# Fitting a Helical Minibinder to the HIT-like Protein bbp_327

The binder covers a patch on bbp_327, an uncharacterized HIT-like protein from Buchnera aphidicola subsp. Baizongia pistaciae, where a loop runs into a strand beside a lysine-rich stretch of helix. This surface offers exposed backbone groups for hydrogen bonding, hydrophobic side chains for packing, and several positive charges.

Target sequence: MCQNIFQKIIKGIIPSKIIYQDKEITAFHDINPIAPIHILVVPNLLIKSLNEINENNKHILGNMLYISIKIAKKFKIDKNGYRLIINCNQHGRQEIQHLHLHLLGGKKLNKI

Starting minibinder, 69 residues: QSPEDQLEAINAEFNEAMDRGESIAALRAVRRKMLAFAEKVKGDPDLHRQARHRAANFLYNIRYVEAQQ

Computed backbone of the complex, before any changes:
Amino acid sequence: MCQNIFQKIIKGIIPSKIIYQDKEITAFHDINPIAPIHILVVPNLLIKSLNEINENNKHILGNMLYISIKIAKKFKIDKNGYRLIINCNQHGRQEIQHLHLHLLGGKKLNKI
Amino acid sequence: QSPEDQLEAINAEFNEAMDRGESIAALRAVRRKMLAFAEKVKGDPDLHRQARHRAANFLYNIRYVEAQQ
């Protein structure tokens, strides 16, 4: 069985500090943060990228965004603001083929 | 109810308590439920590991809330 690093974190095979977890979503700190708050929000089921979203699983995107909103409030970055980024494939610089959302905050972020 | 469903129910209880801003004592009570569940499923190594891991993450989150007070 070949498992990526996110799958190992989700299942507790690699010890990790899980910020939030339910049946569909797991959120944890990025190991190489680029902001004071840098949290990854991922579906528990392996979905390789945004291109794998379809009518049967599109609800997961809403859940990922909603959980990100709750986490931003928990970490008190909701009032000053935060950014949510989902990278897709090479040009989007997606580094792991397991759909993930970056929640970034805790400082003023560079303009897009 | 499968043991996996029982684990997820305790986990949901913790998430709901966090969302409602319940007391540290209430959060610790839910963690104790997960630890008791972990003991109950010791015969299933994967489930036992998952339950213990969830309980450790509950503690991490409780301590985060404590540090905010």

Binder helix 1 meets target Tyr20, Gln21, Lys23 and Lys70. Binder helix 3 runs from target Gly12 and Ile13, past Ile18, to Lys74 and Phe75. All structures and binding outcomes here are computed, not measured.

## 1. Arg49Tyr and Tyr64Met

Together, Arg49Tyr and Tyr64Met are predicted to diminish binding greatly. In the starting design, binder Arg49 rests against target Ile13, and binder Tyr64 against target Lys74 and Phe75. The mutant cannot be placed reliably, perhaps because helix 3 is disturbed at both ends of its contact surface. The starting design remains the current lead.

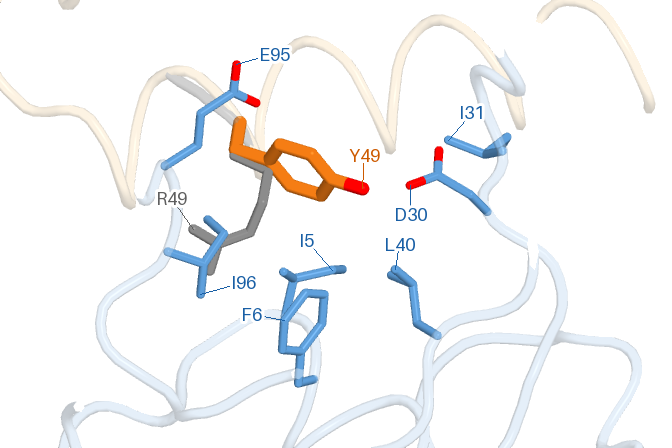
Arg49Tyr with the old binder overlaid on the new pose, showing the old side chain in gray, the new one in orange, and target residues including Ile5, Phe6 and Ile31 in blue. These views use one predicted model apiece and draw its polar contacts as dashes; only those that persist from model to model count as bonds in the text.

## 2. Glu8Gln and Gln68Asp

The mutant carrying Glu8Gln and Gln68Asp is predicted to bind more weakly. Binder residue 8 still lies against target Lys23 but loses its complementary charge, while residue 68 turns a glancing contact with target Lys76 into a salt bridge. Packing shifts elsewhere, and binder Asn11 loses its hydrogen bond to the backbone of target Gln21. The new salt bridge apparently does not repay these losses.

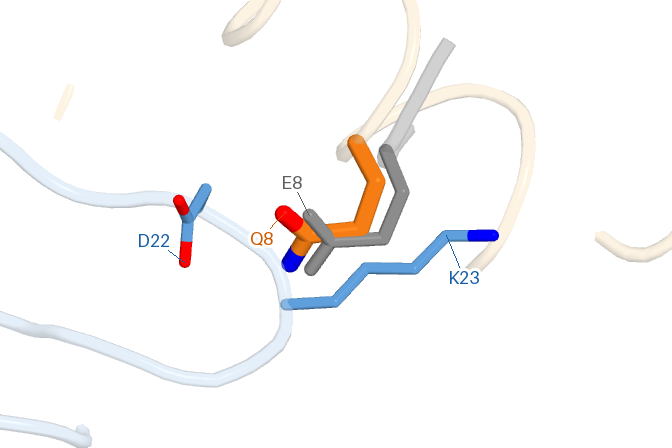
Glu8Gln beside target Asp22 and Lys23.

## 3. Asn15Trp and Arg54Asn

Combining Asn15Trp with Arg54Asn is predicted to destabilize the complex severely. Both original residues hydrogen-bond to target Gln21: binder Asn15 reaches its backbone from helix 1 while touching target Tyr20, and binder Arg54 approaches from helix 3. No dependable binding mode emerges for the mutant. A bulky indole and a shortened side chain probably cannot maintain this two-sided grip.

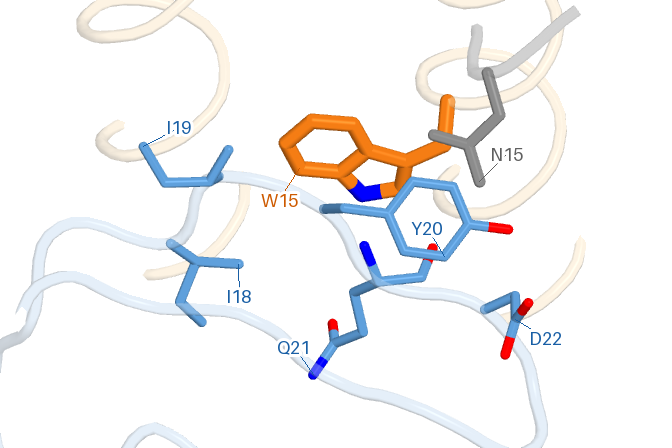
Asn15Trp with target Ile18 through Asp22.

## 4. His53Phe and Tyr60Ser

With His53Phe and Tyr60Ser in helix 3, the binder is predicted to bind far more weakly, and its placement becomes uncertain. Binder His53 originally contacts target Gly12 and Ile18, while binder Tyr60 lies along target Lys17 and hydrogen-bonds to target His29. Serine is probably too short to replace that tyrosine, although the phenylalanine may share the blame.

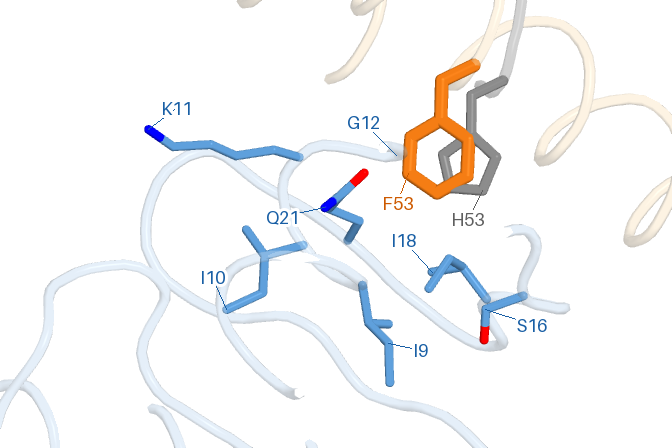
His53Phe near target Gly12, Ser16 and Ile18.

## 5. Arg63Glu and Tyr64Leu

The pair Arg63Glu and Tyr64Leu is predicted to boost binding. Binder residue 63 has no lasting target contact in either form. Leucine only grazes target Lys74 and Phe75, where tyrosine packed, but binder Gln68 gains a hydrogen bond to the backbone of that lysine. A smaller side chain may let helix 3 settle, or the charge reversal may suit the target's lysines. The mutant becomes the current lead, carrying both substitutions forward.

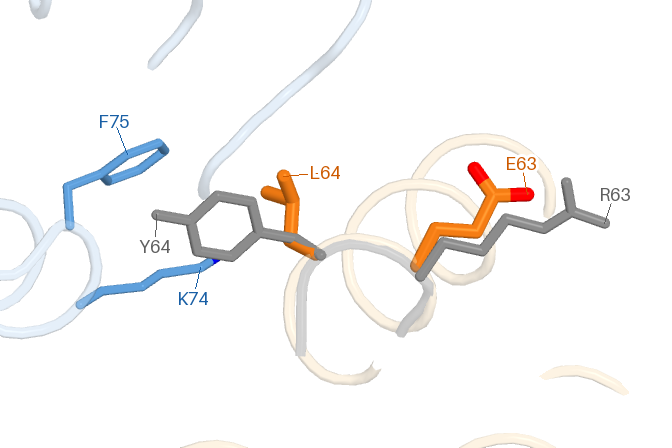
Tyr64Leu and Arg63Glu with target Lys74 and Phe75.

## 6. Asn57Val

Asn57Val alone is predicted to diminish binding sharply. In the current lead, binder Asn57 sits against target Ile18 and hydrogen-bonds to its backbone. Valine's side chain cannot form that bond, and the mutant finds no convincing position on the target, suggesting that the amide is an anchor.

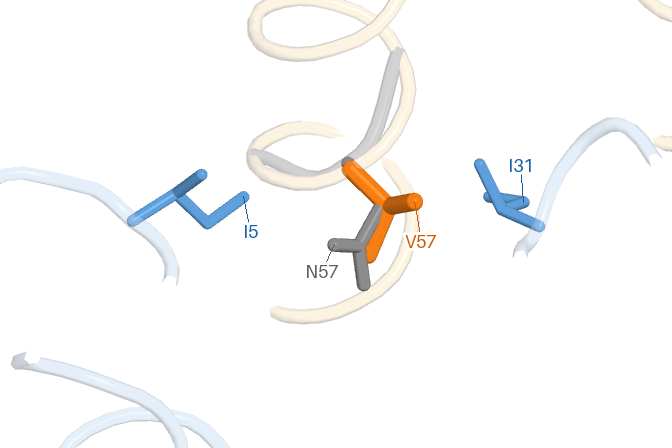
Asn57Val with target Ile5 and Ile31, the old binder overlaid on the new pose.

## 7. Asn61Phe

The substitution Asn61Phe is predicted to destabilize the complex greatly. Binder Asn61, one helical turn beyond Asn57, hydrogen-bonds to target Lys74 and the backbone of target Ile18. With phenylalanine, the docking is unreliable. The ring presumably adds bulk where the target backbone needs a polar partner.

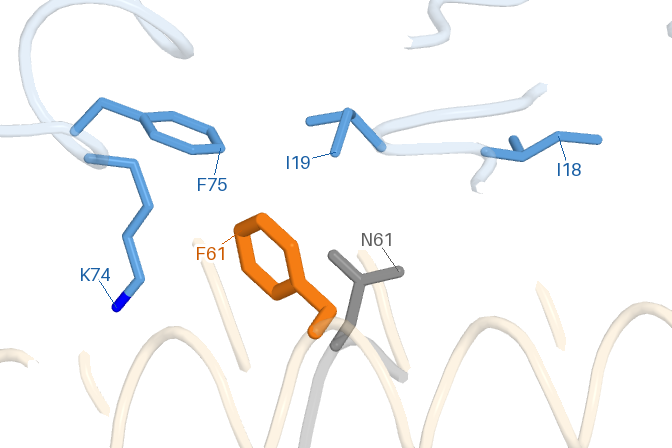
Asn61Phe among target Ile18, Ile19, Lys74 and Phe75.

## 8. His53Asn

His53Asn is predicted to leave binding essentially unchanged. Histidine's packing against target Gly12 and Ile18 gives way to a hydrogen bond with the Gly12 backbone. Binder Tyr60 gains contact with target Ile19, while binder Arg49 releases target Ile13. These exchanges seem to cancel, and the current lead stands.

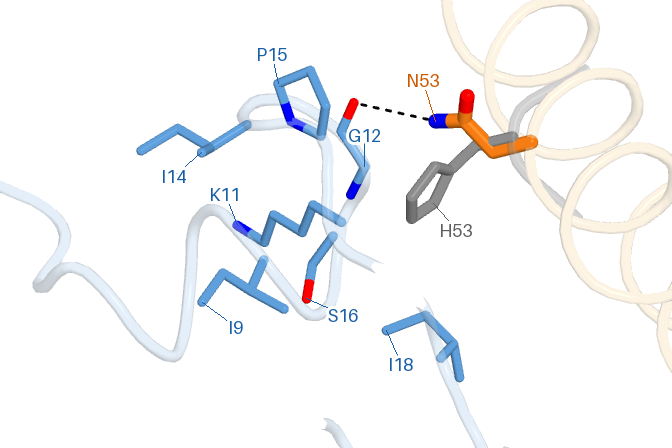
His53Asn beside target Gly12, Pro15 and Ile18.

## 9. His53Ile

The His53Ile mutant is predicted to bind more weakly. Isoleucine keeps the contact with target Gly12 but not Ile18. Binder Arg49 and Arg54 lose packing, and binder Asn57 loses its hydrogen bond to the target backbone. A nonpolar, beta-branched residue here may unsettle the anchor one turn away.

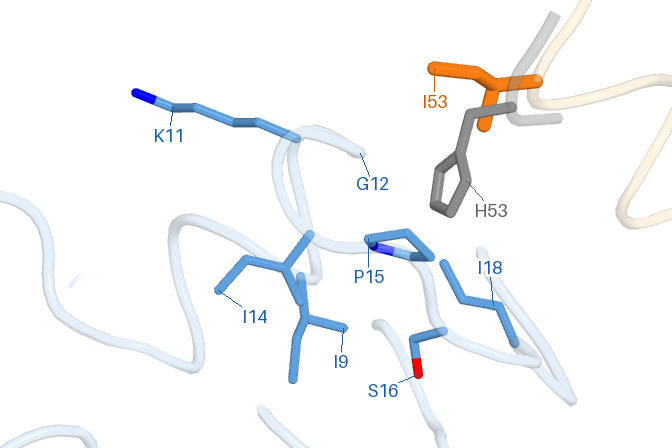
His53Ile with target Gly12, Ser16 and Ile18.

## 10. Glu13Arg and His53Ser

Introducing Glu13Arg and His53Ser is predicted to stabilize the complex slightly. Binder residue 13, in helix 1, makes no persistent target contact before or after. Serine merely brushes target Gly12, so histidine's packing on target Gly12 and Ile18 appears dispensable. The contacts do not explain the gain, and neither substitution can be credited alone. Both enter the current lead.

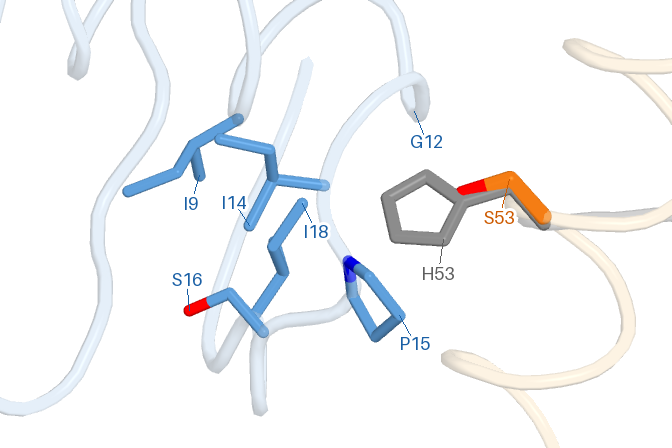
His53Ser near target Gly12, Pro15 and Ile18.

## 11. Leu64Val

Leu64Val is predicted to diminish binding slightly. Leucine now only skims target Phe75, whereas valine packs against target Lys74 and Phe75. Binder Asn61 also gains a hydrogen bond to the backbone of target Ile19. However, binder Arg54 loses both its hydrogen bond and its packing with target Gln21, which may outweigh these gains. Leucine is retained.

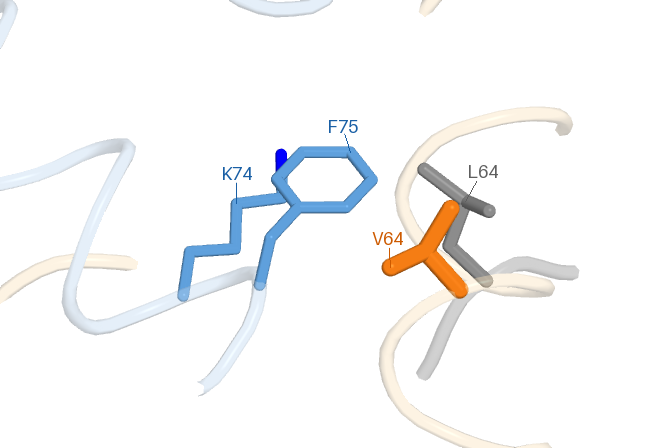
Leu64Val beside target Lys74 and Phe75.

## 12. Ala12Thr and Ala67Arg

With Ala12Thr and Ala67Arg, predicted binding stays about the same. These binder positions, in helices 1 and 3 respectively, do not consistently reach the target with either the old or the new side chains. Neither substitution is kept.

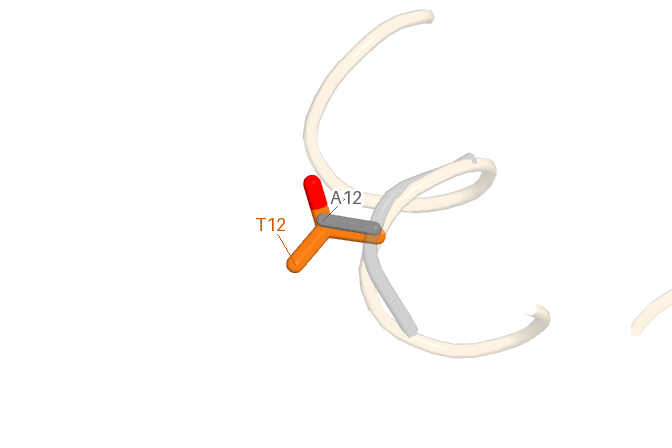
Ala12Thr, with no target residue close enough to draw.

## 13. Glu8Val and Ala9Asp

The helix 1 substitutions Glu8Val and Ala9Asp are predicted to destabilize the complex. Valine touches target Lys23 as glutamate did, and binder residue 9 stays off the interface. As with Glu8Gln, removing a negative charge beside the lysine may be costly, although a second substitution clouds both comparisons. The current lead is unchanged.

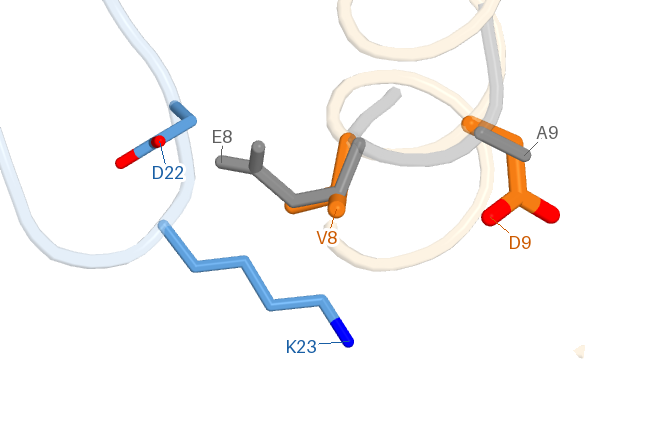
Glu8Val and Ala9Asp with target Asp22 and Lys23.

## 14. Phe58Met

The Phe58Met mutant is predicted to bind slightly more tightly and becomes the current lead. Neither side chain steadily engages the target, and binder Asn61 loses packing against target Ile19, so the contacts leave the gain unexplained. Flexible methionine might subtly alter how helix 3 sits within the binder.

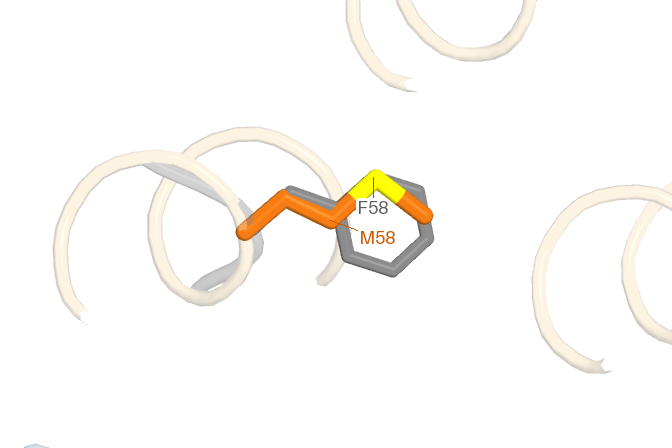
Phe58Met, with no target residue near enough to show.

## What the target wants from a binder

The best design combines Glu13Arg, His53Ser, Phe58Met, Arg63Glu and Tyr64Leu. It has a confidently modelled interface and is predicted to bind far more tightly than the starting design.

Final sequence: QSPEDQLEAINARFNEAMDRGESIAALRAVRRKMLAFAEKVKGDPDLHRQARSRAANMLYNIELVEAQQ

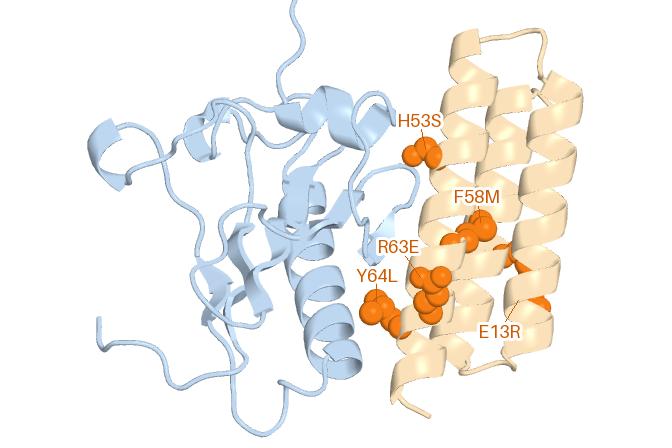
The final complex, with the target in pale blue, the binder in pale orange, and side chains that differ from the start as orange spheres.

The predictions favor compact amides that hydrogen-bond to exposed target backbone: binder Asn57 and Asn61 to target Ile18, binder Asn11 and Asn15 to target Gln21, and binder Gln68 to target Lys74. The evidence is strongest for Asn57 and Asn61, each substituted alone.

Around these amides, the favored design places acidic binder Glu8 and Asp19 by target Lys23 and Lys70, respectively. Long side chains let binder Arg49 reach target Lys11 through Ile13, and binder Arg54 reach target Gln21. Binder Tyr60 supplies aromatic packing for target Lys17 and Ile19, plus a hydrogen bond to target His29.

The predictions also lean toward a small polar residue at binder position 53 and leucine at 64. They disfavor nonpolar replacements for the anchoring asparagines, isoleucine at 53, and new peripheral contacts gained at the expense of hydrogen bonds to target Gln21.